Researcher: The target is UPF0145 protein Aflv_1588 from Anoxybacillus flavithermus: MIVTTTNSIEGKQIEQYLGLVSGEVILGANVVRDFLASITDIIGGRSGTYESKLAEGREMAVQEMVKKARNMGANAVIGVDLDFETLRDGMMMCIATGTAVKLKE

The starting minibinder is: SLREEIKREIREFKADLRKVRKDIRIVENKMISEGGEDDPRLIAILTILKRFEKGFQQEIADLEAKLARVEAGEDPEQ

Co-folded model of the target and the binder:
Amino acid sequence: MIVTTTNSIEGKQIEQYLGLVSGEVILGANVVRDFLASITDIIGGRSGTYESKLAEGREMAVQEMVKKARNMGANAVIGVDLDFETLRDGMMMCIATGTAVKLKE
Amino acid sequence: SLREEIKREIREFKADLRKVRKDIRIVENKMISEGGEDDPRLIAILTILKRFEKGFQQEIADLEAKLARVEAGEDPEQ
């Protein structure tokens, strides 16, 4: 499954637009604050396995979106956007949205 | 009290806002000083931090409006 923020993929033709897809994960206040406290370690590139729970939450939102796109018969999701919405008490929701498409083989 | 609870929440979100702004500066400095301006990982992290900043600003604004209604003897909910 190709996942991209662009509205097209160079060298690939879109055969069919299948529709909007999204995935959502709620992040607790402790997760958000831990991410903010860890920023130097995260950007230091110490290891690809040093994941914050925020990064895990983002990946889960993307995976939920991809699963929905697969169920629609998609082989790509284009125009992907990640958004965060304040809920309450320091909680946030990570939202992945995109357009499920079928690329021509 | 309701007033004191709202004031406490404002202070906590203001601390969160200060922290996210510091983190933004840290990431921006790394992008500039280490030639990482085109690094998609740093760009993605900066984008997330700026969304948190906007979210914290909105939380503070909402709470300040609620506090003003409470101090005026009005319904704290719109």

Modeller: Every structure and outcome here is predicted, not measured.

Researcher: Round one changes the binder's first helix with Glu9Asn, Phe13Lys and Lys30Phe. What happens?

Modeller: Computed binding goes down sharply, so the start remains the current lead. Beforehand, Glu9 lies near the target's like-charged Asp89, Phe13 rests against target Asp89 and Gly90, and Lys30 meets target Ile43. The variant cannot be placed reliably, so its contacts offer no explanation.

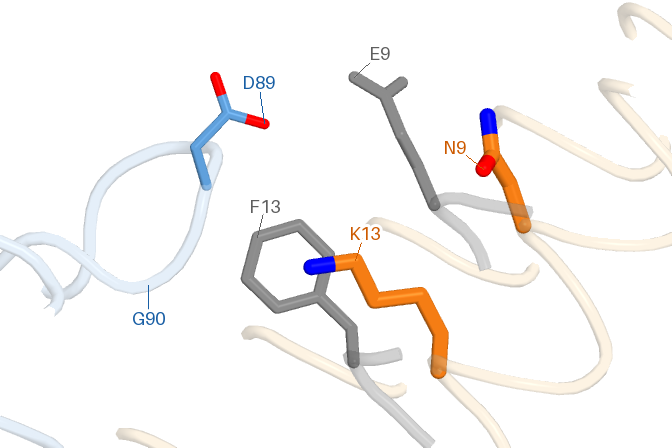
Phe13Lys and Glu9Asn by target Asp89 and Gly90, with old side chains gray, new ones orange and target residues blue. The close-ups each come from a single predicted structure, whose polar contacts are dashed; a bond that most other predictions lack is treated as absent in the text.

Researcher: What about Asp23Phe, Val27Trp and Gly55Gln?

Modeller: They are strongly disfavored by the calculation. In the current lead, Asp23 and Val27 together cover the target's helical Leu36, Ile39 and Ile43, while Gly55 grazes target Thr86. Larger side chains may crowd these sites, but without a dependable pose that is conjecture.

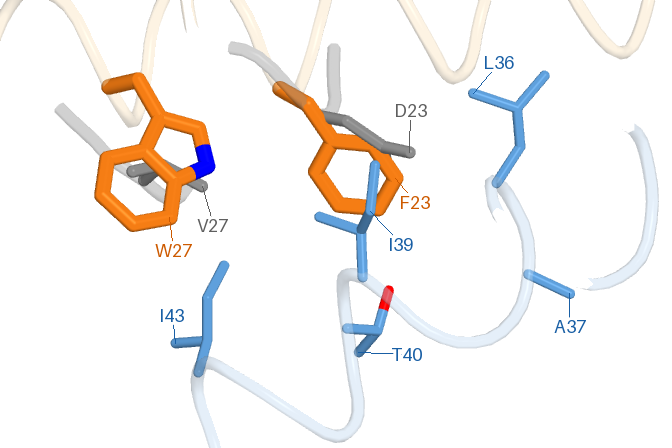
Asp23Phe and Val27Trp beside target Leu36, Ile39 and Ile43.

Researcher: And Val20Ala, Ala44Asp and Ile48Leu?

Modeller: This variant is predicted to bind better and becomes the current lead. On the binder's second helix, Asp44 forms a salt bridge with target Arg58, where alanine has no steady partner. Leu48 keeps the hydrophobic contacts with target Phe35 and Phe84, while the smaller Ala20 nearly loses target Leu36. The new charge pair plausibly helps, though no change is isolated.

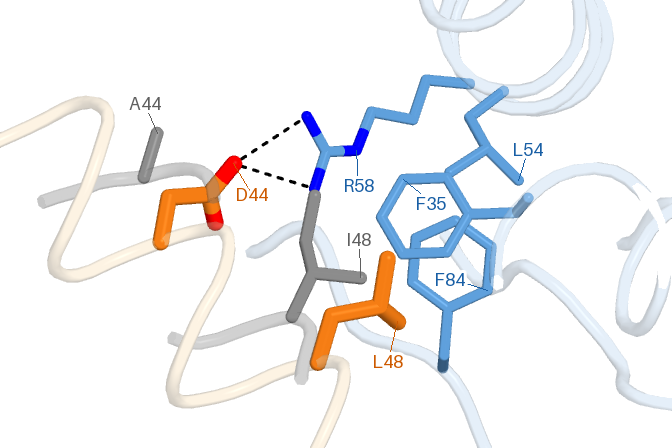
Ile48Leu and Ala44Asp with target Phe35, Arg58 and Phe84.

Researcher: How do Arg41Asp, Arg51Lys and Glu77Asn fare?

Modeller: Computed binding is about level, so none is kept. Binder position 41 gives up a hydrogen bond to the target's Ile42 backbone and a salt bridge to its Glu51, bonding instead to its Thr49 backbone. Lys51 still pairs with target Asp83 but loses target Glu85. Position 77, in a binder loop, has no steady contact either way.

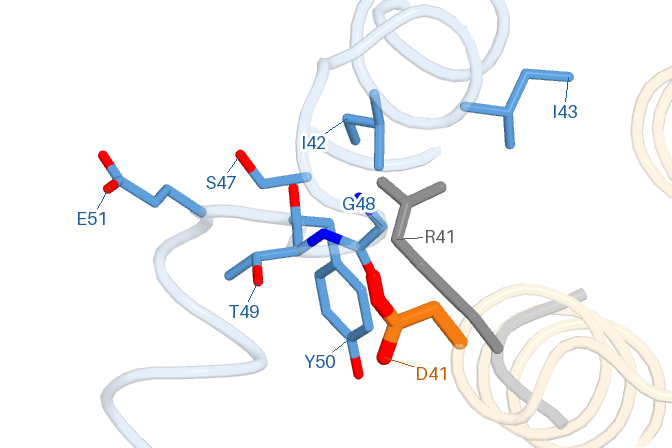
Arg41Asp near target Ile42, Thr49 and Glu51.

Researcher: Suppose Arg41Asp and Arg51Lys come with Glu59Asp?

Modeller: That is slightly superior by the score, and all three carry forward. Asp41 has no steady partner here, while Lys51 preserves arginine's bridges to the target's strand residues Asp83 and Glu85 and its bond to the Phe84 backbone. The shorter Asp59 keeps its backbone bonds to the target's Asp89–Gly90 loop without approaching Asp89's charge, which may ease repulsion.

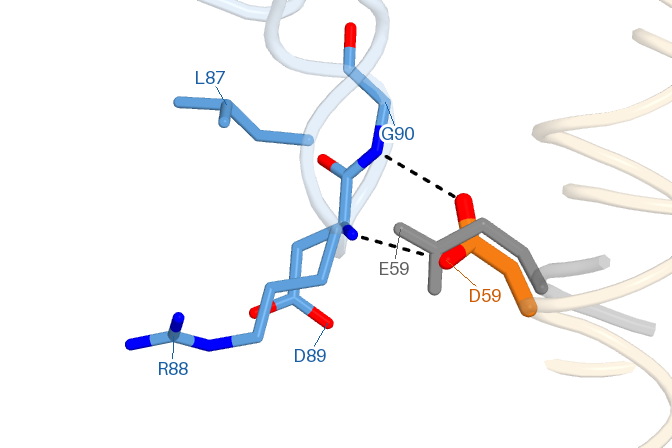
Glu59Asp beside target Arg88, Asp89 and Gly90.

Researcher: Round six brings Phe13Asp, Leu48Lys and Phe52Tyr.

Modeller: The variant is predicted to bind far worse. Asp13 loses phenylalanine's hold on that target loop. Lys48 leaves target Phe35 and puts a positive charge near target Arg58, while Tyr52 brings a hydroxyl toward the target's nonpolar Val32, Phe35 and Met92. Any of these could be costly.

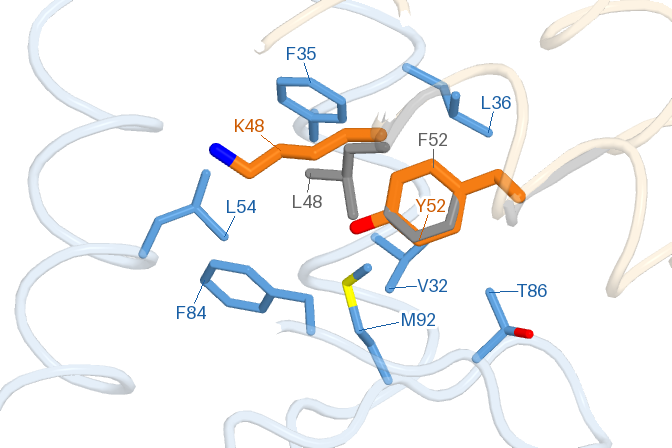
Phe52Tyr and Leu48Lys among target Val32, Phe35, Phe84 and Met92.

Researcher: What follows from Leu2Ile, Lys19Gln and Asp23Asn?

Modeller: Computed binding goes down slightly. Binder position 2 stays out of the interface, Gln19 only brushes target Leu36, and Asn23 trades packing against that leucine for a bond to its backbone. Binder Val27, Leu48 and Leu49 also lose some hydrophobic contact, perhaps outweighing the new bond.

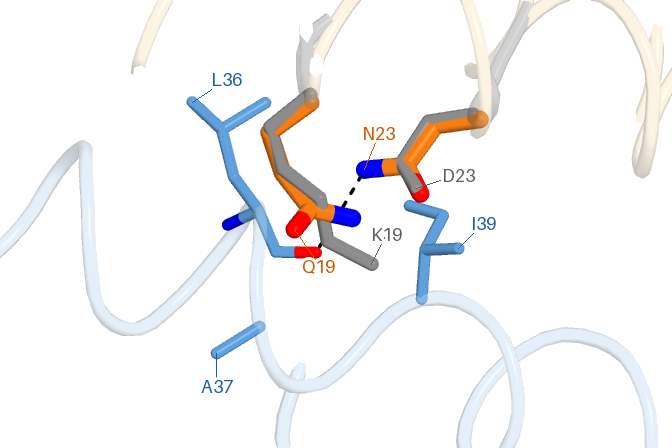
Asp23Asn and Lys19Gln by target Leu36, Ala37 and Ile39.

Researcher: And Lys19Gln and Asp23Asn with Lys30Asp?

Modeller: That set is inferior by the score. Gln19 stays against target Leu36 and Asn23 again bonds to its backbone. Asp30 keeps target Ile43 and gains a salt bridge to target Arg46, but binder Val27, Leu42 and Leu49 lose contacts along the target helix. An added bridge need not mean a net gain.

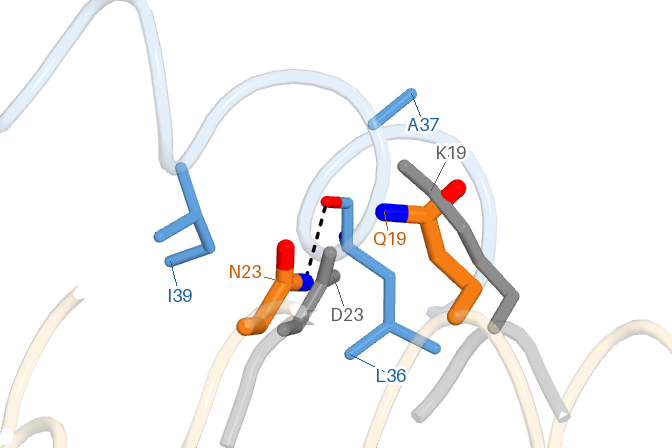
Asp23Asn and Lys19Gln facing target Leu36 and Ile39.

Researcher: What do Asp16Trp, Lys30Phe and Lys51His do?

Modeller: The calculation disfavors them heavily. Trp16 lies against target Arg33 but cannot replace aspartate's salt bridge to it. His51 touches target Phe84 without bridging the neighboring acids, and Phe30 simply keeps target Ile43. Losing charge pairs on both binder helices is a likely cause.

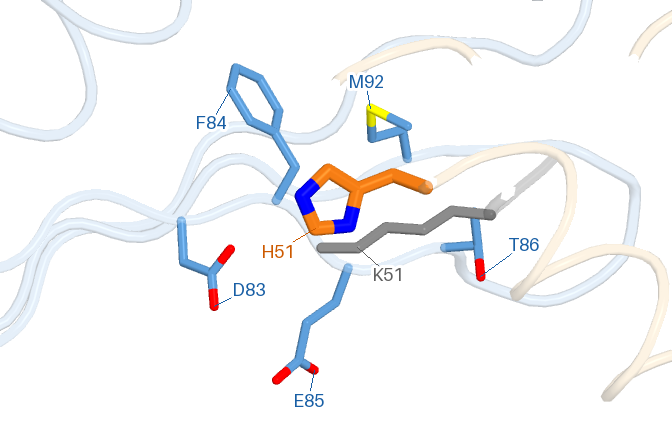
Lys51His with target Asp83, Phe84 and Glu85.

Researcher: How about Asp23Val, Lys30Ile and Ile45Tyr?

Modeller: Computed binding goes far down. Val23 loses target Leu36, and Ile30 retains target Ile43. Where Ile45 only skims the target helix, Tyr45 reaches target Phe35 and hydrogen-bonds to target Glu51. Binder Val27 and Leu42 come away from that helix, so the bulky ring may displace neighboring packing.

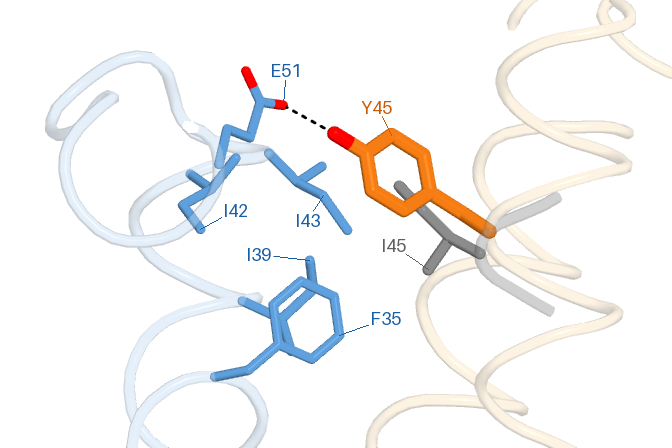
Ile45Tyr among target Phe35, Ile39, Ile43 and Glu51.

Researcher: Round eleven has Lys51Met, Phe52Ile and Asp59Tyr.

Modeller: It is predicted to bind worse. Ile52 stays in the target's hydrophobic patch, swapping Met92 for Leu54. Met51 replaces salt bridges with packing, and Tyr59 abandons the backbone bonds to the target loop for contact with target Thr86. The added packing seemingly fails to repay those polar losses.

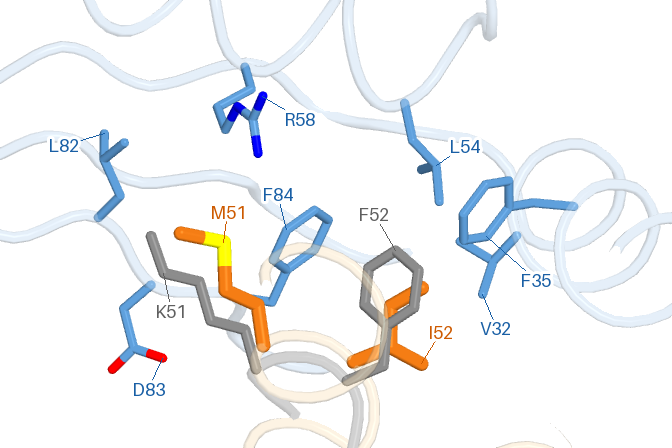
Phe52Ile and Lys51Met near target Phe35, Leu54 and Phe84, with the old binder laid onto the new pose.

Researcher: What if Ile26Leu accompanies Lys19Gln and Asp23Asn?

Modeller: The score is essentially unchanged, and the current lead stands. Gln19 loosens from target Leu36 while Asn23 bonds to its backbone. Leu26 settles against target Thr40 and Ile43, which isoleucine only grazes, possibly offsetting a small cost from the other changes.

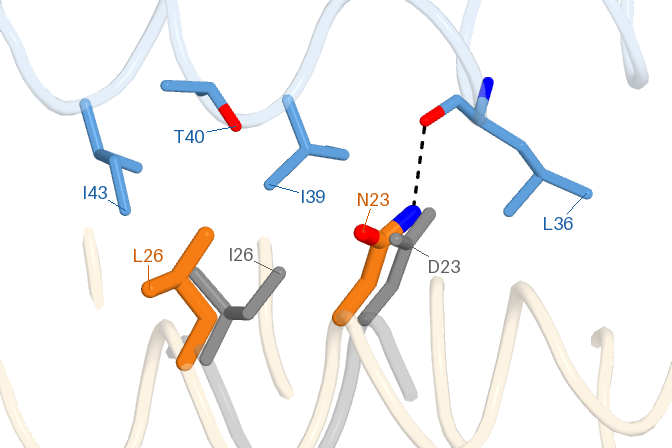
Ile26Leu and Asp23Asn along target Leu36, Ile39, Thr40 and Ile43.

Researcher: And Phe13Asn, Lys30Phe and Lys51Ser?

Modeller: They are disfavored by the calculation. Phe30 still meets target Ile43, but Asn13 loses the target loop, and the short, neutral Ser51 forfeits the bridges to target Asp83 and Glu85. Either loss could be responsible.

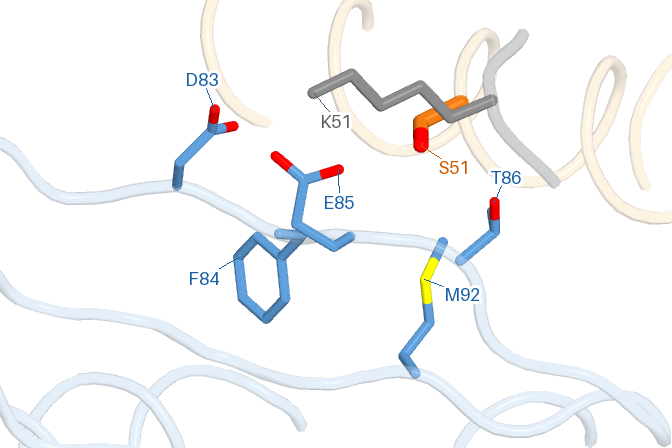
Lys51Ser opposite target Asp83, Phe84 and Glu85.

Researcher: What comes of Asp23Gly, Phe52Leu and Glu77Asn?

Modeller: Computed binding holds roughly steady, so none is adopted. Leu52 keeps target Val32, Phe35 and Met92 while losing Leu36, suggesting an aromatic ring is dispensable here. Gly23 sheds most of aspartate's contact with the target helix, and Asn77 has no steady partner.

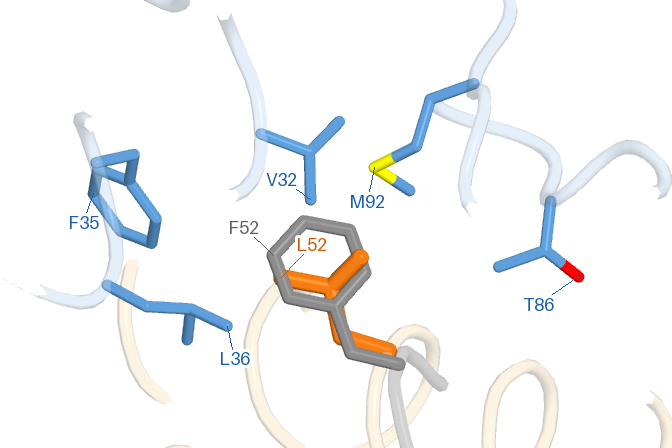
Phe52Leu amid target Val32, Phe35, Leu36 and Met92.

Researcher: And Phe52Leu with Arg3Glu and Ile26Leu?

Modeller: Computed binding goes up, making this the current lead. Leu52 keeps all of phenylalanine's hydrophobic partners, Leu26 sits more fully against target Ile43, and binder position 3 stays out of contact. The leucines may fit better together, but some packing elsewhere is lost, so the contacts explain the gain only partly.

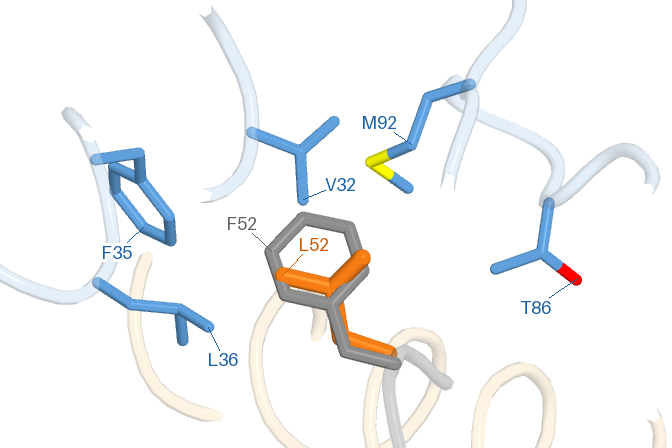
Phe52Leu against target Val32, Phe35, Leu36 and Met92.

Researcher: Which variant ranks highest overall?

Modeller: That one, which is predicted to bind far better than the start, with moderate confidence in its interface. It carries Arg3Glu, Val20Ala, Ile26Leu, Arg41Asp, Ala44Asp, Ile48Leu, Arg51Lys, Phe52Leu and Glu59Asp.

Its sequence is: SLEEEIKREIREFKADLRKARKDIRLVENKMISEGGEDDPDLIDILTLLKKLEKGFQQDIADLEAKLARVEAGEDPEQ

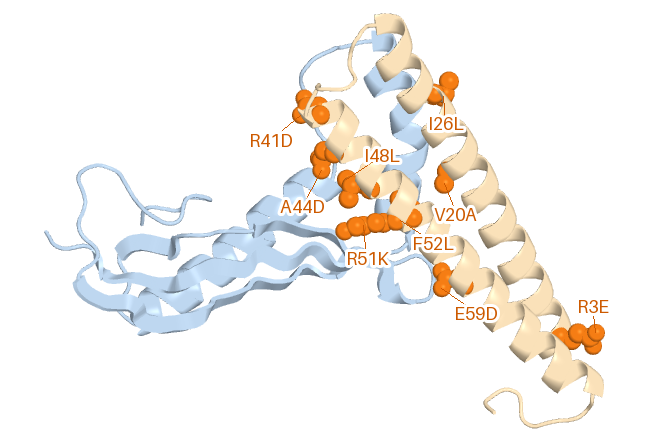
The final complex, with the target pale blue, the binder pale orange and side chains that differ from the start as orange spheres.

Researcher: What does this target want from a binder?

Modeller: The predictions favor a hydrophobic center, with binder leucines 48, 49 and 52 covering the target patch around Phe35, Phe84 and Met92, and Leu26 meeting target Ile43. Around it they favor complementary charges: binder Asp16, Asp44 and Lys51 facing target Arg33, Arg58 and the Asp83–Glu85 pair, respectively. At the target's Asp89–Gly90 loop, they favor binder Phe13 for packing and Asp59 for backbone hydrogen bonds.

They disfavor variants that make binder position 13 polar, put charge at 48, remove the positive charge at 51, or add large aromatics at 16, 23, 27, 30, 45 or 59. Because every round combines changes, each single-position preference remains an inference.